Biochemist: The target is a DUF551 domain-containing protein from Gammaproteobacteria, possibly just one domain of it. The site spans strands, a helical stretch and a loop, and the binder is a nanobody.

Target sequence: MNWIEIKEKYPEQWLLVEADKAHTTPSKRRHLDRISVLEQCSDGSSAFKSYREILNVFPDREYYYVHTS

Starting nanobody: DVQLQESGGGLVQAGGSLRLSCAASGSIDNFFMTGWWRQAPGKEREFVARIFKDGVIHLADSVKGRFTISIDSAENTLALQMNRLKPEDTAVYYCFAYRGRFYWGQGTQVTVSS

Structure prediction before any mutation:
């Protein structure tokens, strides 16, 4: 899914996501091309805890915790 | 609390096949991600394969084309089909599941003889 599709499907909530495909634009922004939703989180604090936990196991994968609003 | 139990390990000749299974005490469909890691003697743990709840699959480069990961919802198991096995595949294989935290199995030994 791309980010637009994710915001439509999961409005107004915290997510933990993995970027399956991404690139850095000439303006040095990270653009996420393909995203897997790993977890719908109850709040930002739980999203951050899940983010840290998954990075400990997969430190070379690209994860984000984000709010869709 | 979730319990994971691996089965299907054993001794096999190079070029052979094995199928590992991981049984979960809770519903395996409730996890966001499930998969396999392995550790050979004297080496660091190595990622093997994982499957996301949405069906996306990631395989380590060393096993692509040889290993297949799947979920059997009817049997409530995660499976790893291992074909064209090599001596380098010799390791203890651990299943894992993720939902807010990681759950790990105790491991099953796979030994590939030349």
């Amino acid at each position: 899914m791309n980010w637009i599709e994710i915001k439509e499907k999961y409005p107004e909530q915290w997510l933990l996501v993995e970027a399956d495909k991404a690139h850095t634009t000439p303006s040095k922004r990270r653009h996420l091309d393909r995203i897997s939703v790993l977890e719908q989180c109850s709040d930002g604090s739980s999203a951050f805890k899940s983010y840290r936990e998954i990075l400990n196991v997969f430190p070379d994968r690209e994860y984000y915790y984000v709010h869709t609003s | 609390d979730v319990q994971l139990q691996e089965s299907g390990g054993g001794l096999v000749q190079a070029g052979g096949s094995l199928r590992l299974s991981c049984a979960a005490s809770g519903s395996i469909d409730n996890f966001f991600m499930t998969g396999w890691w392995r550790q050979a003697p004297g080496k660091e743990r190595e990622f093997v394969a994982r499957i996301f709840k949405d069906g996306v699959i990631h395989l380590a480069d060393s096993v692509k084309g040889r290993f297949t990961i799947s979920i059997d919802s009817a049997e409530n198991t995660l499976a790893l089909q291992m074909n064209r096995l090599k001596p380098e595949d010799t390791a203890v294989y651990y299943c894992f599941a993720y939902r807010g935290r990681f759950y790990w199995g105790q491991g099953t030994q796979v030994t590939v003889s030349s």

Numbering runs sequentially along each chain and follows no antibody scheme. How do the two meet?

Structural biologist: Every structure and effect here is a prediction, and none rests on measurement. The target presents hydrophobic Leu38, Ile54, Val57 and Phe58 among charged Glu18, Asp20, Glu39, Glu53 and Arg61. All three binder CDRs take part, while framework Trp37, Phe47 and Trp104 cover the target's Val57 and Phe58.

Biochemist: What does F52L do in CDR2?

Structural biologist: Predicted affinity rises, making this design the current lead. Binder Phe52 lies against the target's Glu18, Ser36 and Leu38, whereas leucine keeps only Leu38. A smaller side chain may suit this partly polar strand surface, though the contacts alone don't explain the gain.

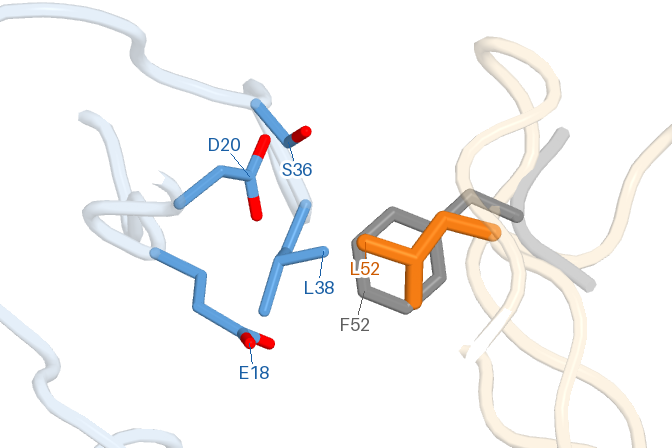
F52L beside target Glu18, Asp20, Ser36 and Leu38, with the old side chain gray, the new one orange and target residues blue. Throughout, dashed lines are the polar contacts of just the one model drawn; the discussion ignores those that don't recur across predictions.

Biochemist: How about H58F+G100N?

Structural biologist: Predicted binding is reduced. In CDR2, His58 hydrogen-bonds to target Arg61; phenylalanine cannot, and rests against target Asp20 instead. In CDR3, Asn100 gains a hydrogen bond to target Glu39. Elsewhere, binder Arg50 stops packing against Arg61, and binder Asp54 loses its bond to target Ser36. The CDR2 losses may outweigh the new bond.

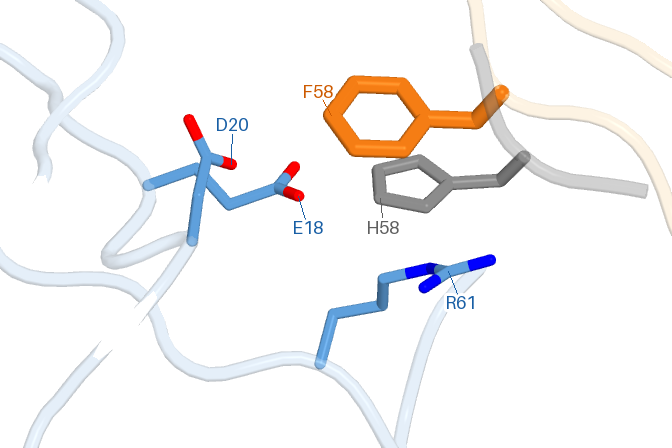
H58F with target Glu18, Asp20 and Arg61.

Biochemist: And D54H+G100T?

Structural biologist: The pair is predicted to be tolerated, without benefit, so it isn't kept. Binder Asp54 bonds to target Ser36 but sits near the like-charged target Asp20, and histidine gives up both interactions. Thr100 hydrogen-bonds to target Glu39, which glycine only grazes. These effects may cancel, or each may be small.

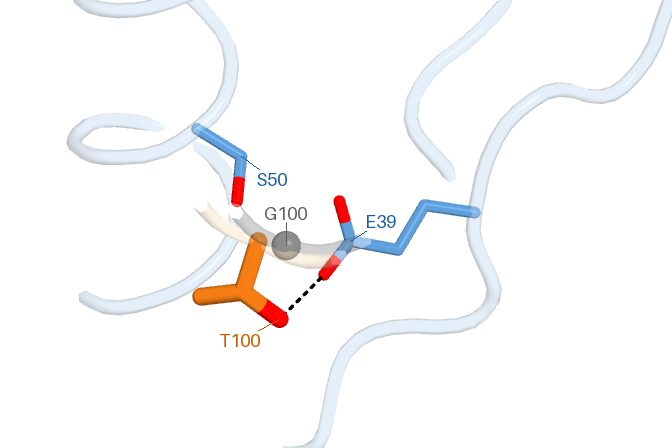
G100T with target Glu39 and Ser50.

Biochemist: What happens with M33I+L52F?

Structural biologist: Predicted affinity falls. Met33 in CDR1 reaches target Ile54 and Phe58, while the shorter, branched isoleucine meets Leu38 instead. Phe52 regains its original contacts, and binder Asp54 loses its bond to Ser36. Restoring Phe52 undoes an earlier gain, so Ile33's share of the loss is unclear.

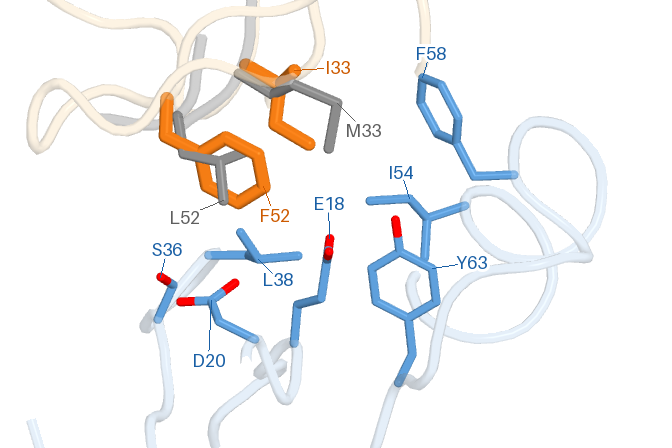
M33I+L52F with target residues including Glu18, Ser36, Leu38, Ile54 and Phe58.

Biochemist: What about R101S in CDR3?

Structural biologist: Predicted binding is essentially unchanged, and Arg101 stays. Both side chains merely brush target Glu53, so despite the opposite charges there is no steady salt bridge to lose.

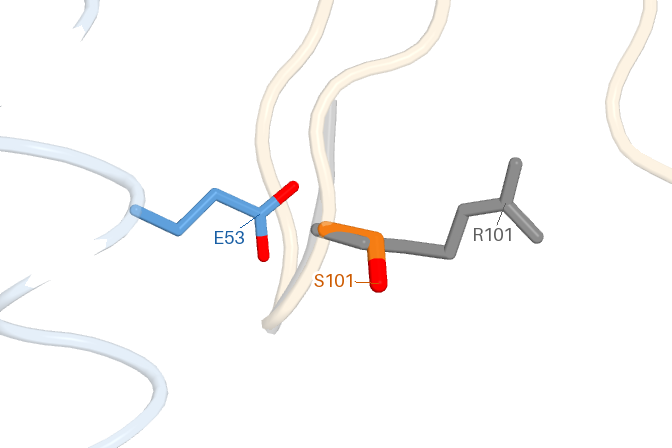
R101S with target Glu53.

Biochemist: How does F32L+H58N fare?

Structural biologist: It is predicted to be advantageous, and both substitutions join Leu52 in the current lead. In CDR1, Phe32 touches target Leu38 and Glu39, and leucine keeps only Glu39. Asn58 stays against target Arg61 without histidine's hydrogen bond.

Neighbors shift too. Binder Met33 picks up Leu38 as Leu52 releases it, binder Tyr98 moves its packing from target Ile54 to Glu39, and binder Asp54 loses Ser36. Smaller side chains may let the loops settle better, but no single contact or substitution can take the credit.

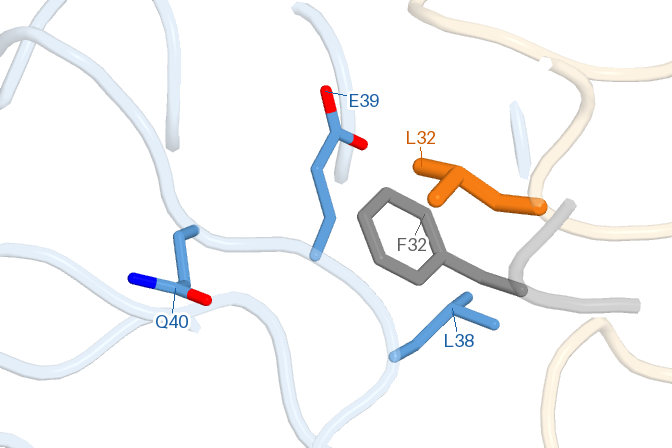
F32L with target Leu38, Glu39 and Gln40.

Biochemist: What does R101Y do?

Structural biologist: It is predicted to be tolerated, with no real gain, and the current lead stands. Tyrosine rests against target Glu53, which arginine hardly reaches. With serine also neutral, this position seems to contribute little.

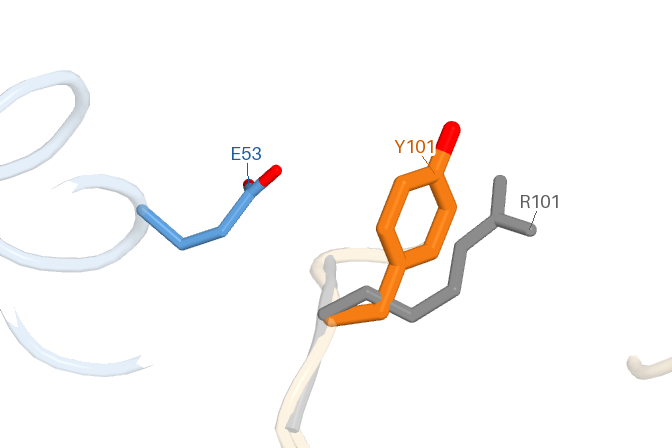
R101Y with target Glu53.

Biochemist: And M33V+Y98H?

Structural biologist: Predicted affinity falls sharply, and the nanobody can't be placed reliably on the target. In the current lead, Met33 spans target Leu38, Ile54 and Phe58, while Tyr98 in CDR3 hydrogen-bonds to target Glu39 and Ser50. Both replacements are shorter and may fail to reach those partners, though either could dominate the loss.

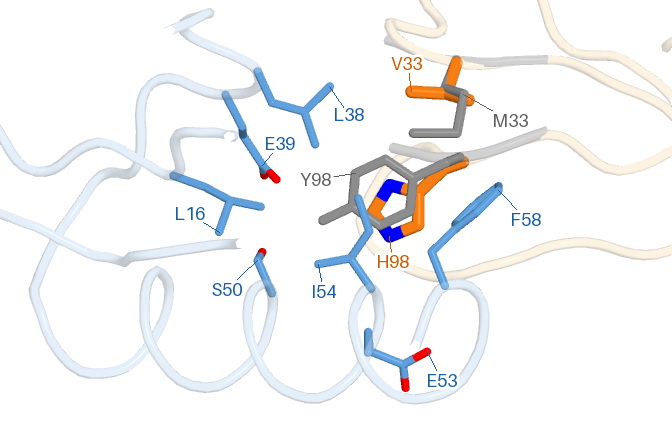
M33V+Y98H laid onto the earlier design's pose, with target residues including Leu38, Glu39, Ser50, Ile54 and Phe58.

Biochemist: What comes of Y98W+G100D?

Structural biologist: Predicted binding is improved, and this design becomes the current lead. Trp98 trades tyrosine's hydrogen bonds for packing against target Leu16, Ser50, Glu53 and Ile54, plus a hydrogen bond to the backbone of target Leu38. The indole apparently suits this spot by bridging strand and helix while still offering a donor.

Asp100, like glycine, scarcely meets the target, so tryptophan is the likelier contributor. Binder Leu32 also shifts from Glu39 to Leu38, and binder Asp54 regains its bond to target Ser36, near Asp20.

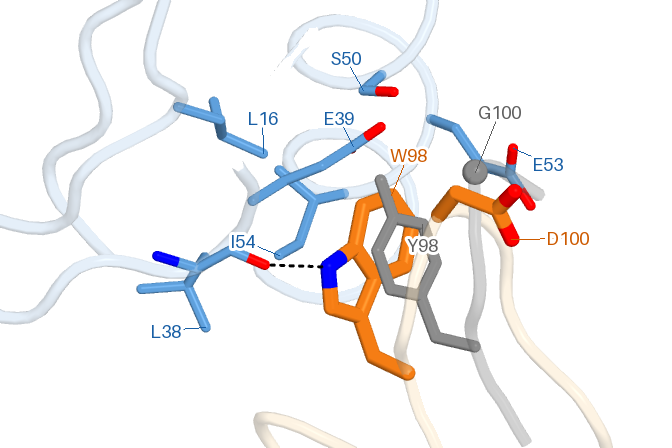
Y98W+G100D with target Leu16, Leu38, Glu39, Ser50, Glu53 and Ile54.

Biochemist: How about L32H+L52T?

Structural biologist: That pair is predicted to be damaging. His32 keeps leucine's contact with target Leu38. Leu52 only skims target Asp20, Ser36 and Leu38, and threonine skims just Ser36. Binder Asp54 loses its hydrogen bond and Asn58 leaves target Arg61, so the cost may lie in how CDR2 sits, or in placing more polar groups near Leu38.

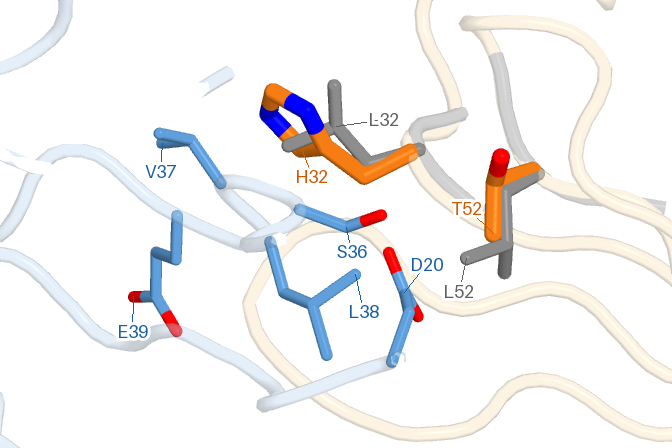
L32H+L52T with target Asp20, Ser36, Val37, Leu38 and Glu39.

Biochemist: What about W98F+D100G?

Structural biologist: Predicted binding is greatly reduced. Phe98 still meets target Leu16, Ser50 and Ile54, but loses Glu53 and has no side-chain donor for the Leu38 backbone. Binder Phe102 also loses its backbone hydrogen bond to Glu53. New contacts from binder Leu32 and Leu52, to target Glu39 and Leu38 respectively, don't compensate. Position 100 remains peripheral, which points toward the missing indole.

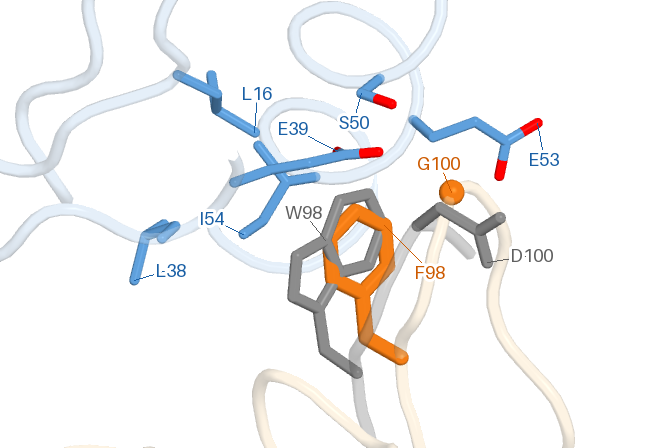
W98F+D100G with target Leu16, Leu38, Glu39, Ser50, Glu53 and Ile54.

Biochemist: And L32D+R50H?

Structural biologist: Predicted affinity falls steeply, with no dependable arrangement for the complex. In the current lead, Arg50 of CDR2 forms a salt bridge with target Glu18 and lies along Phe58 and Arg61, despite the latter's like charge. Histidine, shorter and mostly neutral, probably can't keep that bridge. Asp32 would also put a charge by the target's hydrophobic Leu38 and acidic Glu39, so both substitutions may hurt.

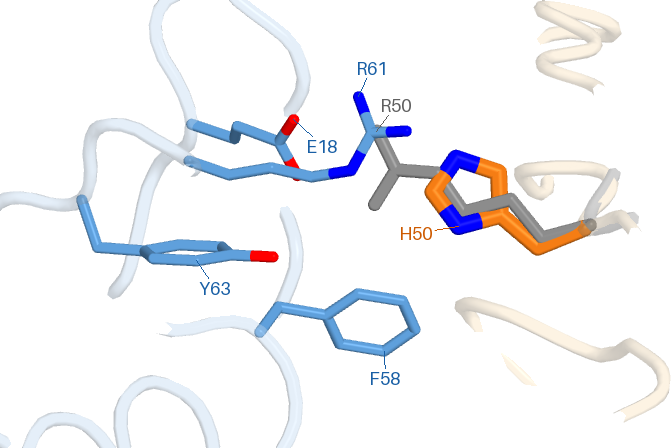
R50H laid onto the earlier design's pose, with target Glu18, Phe58, Arg61 and Tyr63.

Biochemist: How does L32H+L52Q compare with the current lead?

Structural biologist: Predicted binding is reduced. His32 touches target Glu39 as well as Leu38, and Gln52 forms a hydrogen bond to target Ser36 that leucine lacks. Those added contacts don't explain the loss. Both His32 designs make positions 32 and 52 more polar, so the cost of shedding water is one possibility.

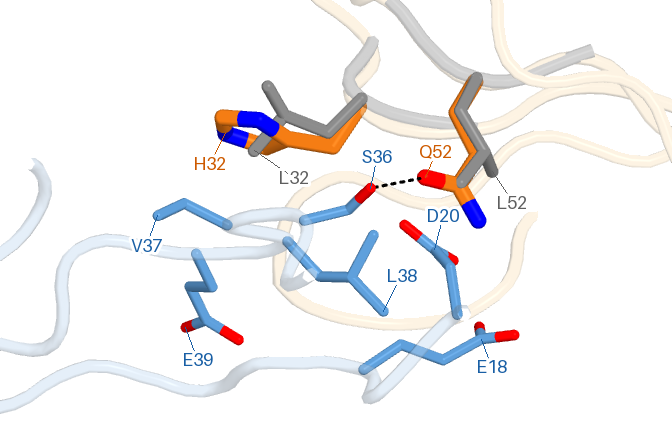
L32H+L52Q with target Glu18, Asp20, Ser36, Val37, Leu38 and Glu39.

Biochemist: What happens with N58T+R99Y?

Structural biologist: The design is predicted to be severely damaging. Thr58 hardly reaches target Arg61, where asparagine packs. In CDR3, Arg99 only brushes target Leu38 and Glu39, and tyrosine finds no lasting partner. Binder Leu32 slides from Leu38 to Glu39, Leu52 takes up Leu38, and Asp54 loses target Ser36. This suggests the loops reseat, but the size of the loss isn't well explained.

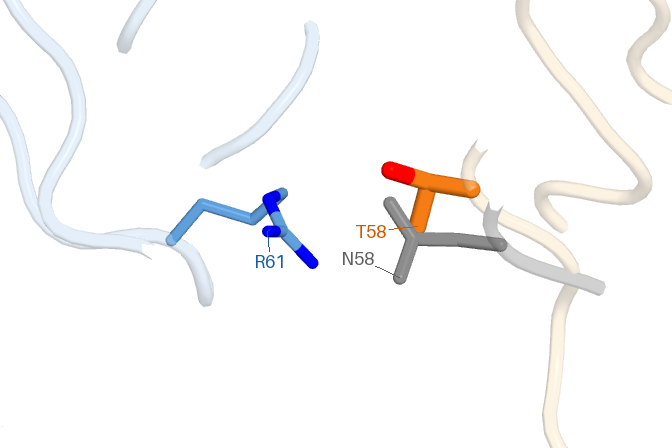
N58T with target Arg61.

Biochemist: What does L32Q+F102E do?

Structural biologist: Predicted affinity falls. Phe102 in CDR3 covers target Glu53, Ile54, Val57 and Phe58. Glutamate keeps the backbone hydrogen bond but loses Ile54 and Phe58, and brings a negative charge beside Glu53. Binder Met33 and Trp104 lose Ile54 and Val57 respectively, although binder Phe96 gains Val57, and Trp98 switches its hydrogen bond to target Glu39. Gln32 still meets target Leu38, so Glu102 seems the likelier cause.

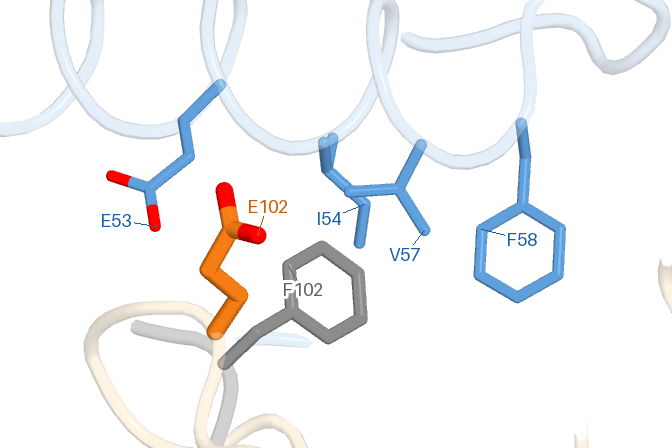
F102E with target Glu53, Ile54, Val57 and Phe58.

Biochemist: And R99K+D100G?

Structural biologist: Predicted binding is about unchanged, so the current lead stays. Lys99 loses arginine's faint contacts, and Gly100 grazes target Glu39, Ser50 and Glu53 just as aspartate does. Asp100 thus looks dispensable, strengthening the inference that position 98 drives both the gain with Y98W+G100D and the loss with W98F+D100G.

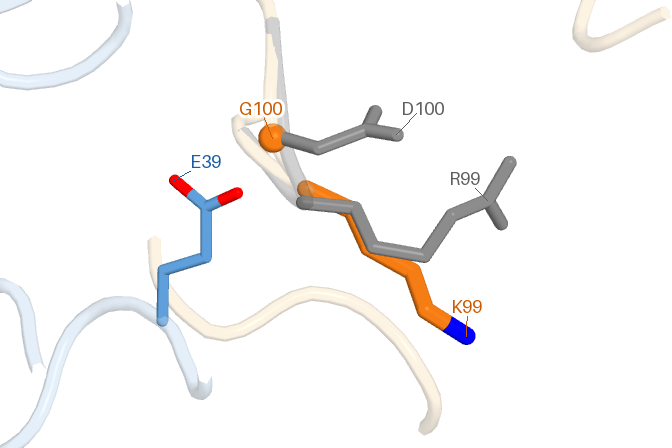
R99K+D100G with target Glu39.

Biochemist: How about D54R+F102H?

Structural biologist: Predicted binding is heavily reduced, and no trustworthy placement emerges. Arg54 might seem a better neighbor for target Asp20, but it is much bulkier than the aspartate that bonds to Ser36. His102 would put a smaller, more polar ring where phenylalanine covers target Ile54, Val57 and Phe58. Since an earlier design tolerates losing Asp54, I suspect position 102, though the two aren't separated.

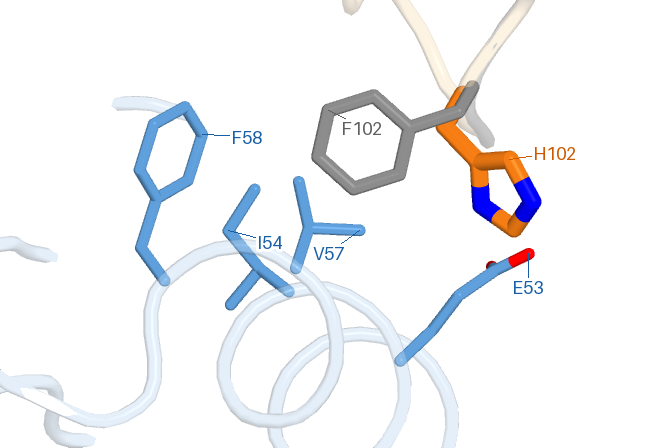
F102H laid onto the earlier design's pose, with target Glu53, Ile54, Val57 and Phe58.

Biochemist: Which design comes out best overall?

Structural biologist: The one carrying F32L+F52L+H58N+Y98W+G100D. Its predicted binding is greatly improved over the start, and its interface is modelled with confidence.

Final nanobody: DVQLQESGGGLVQAGGSLRLSCAASGSIDNFLMTGWWRQAPGKEREFVARILKDGVINLADSVKGRFTISIDSAENTLALQMNRLKPEDTAVYYCFAWRDRFYWGQGTQVTVSS

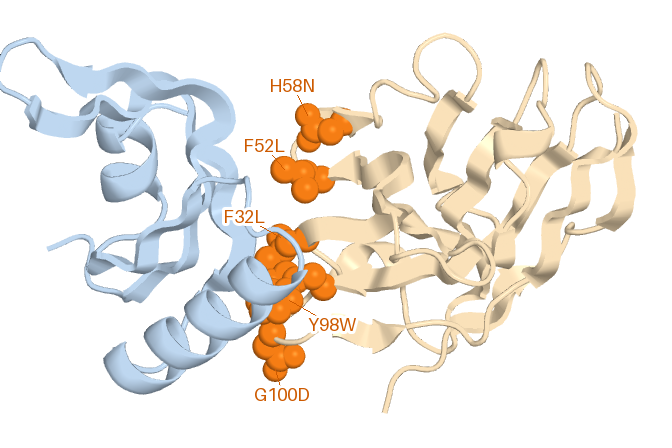
The whole final complex, with the target pale blue, the binder pale orange and side chains that differ from the start as orange spheres.

Biochemist: So what does this target want from a binder?

Structural biologist: The predictions favor hydrophobic cover over target Ile54, Val57 and Phe58. Binder Met33 and Phe102 supply it, along with Trp37, Phe47, Phe96 and Trp104, four aromatics that are never varied. They favor tryptophan at binder position 98, packing between strand and helix and bonding to the target's Leu38 backbone, and a long, positive Arg50 to pair with target Glu18.

Around that core, they favor leucines at binder positions 32 and 52, near target Leu38, and asparagine at 58 against target Arg61. Binder positions 100 and 101 look permissive.

They argue against shortening Met33, Arg50 or Trp98, and against polar or charged replacements at 32, 52 and 102, even when these add a contact. Most of those warnings come from paired substitutions, so the blame on any one position remains an inference.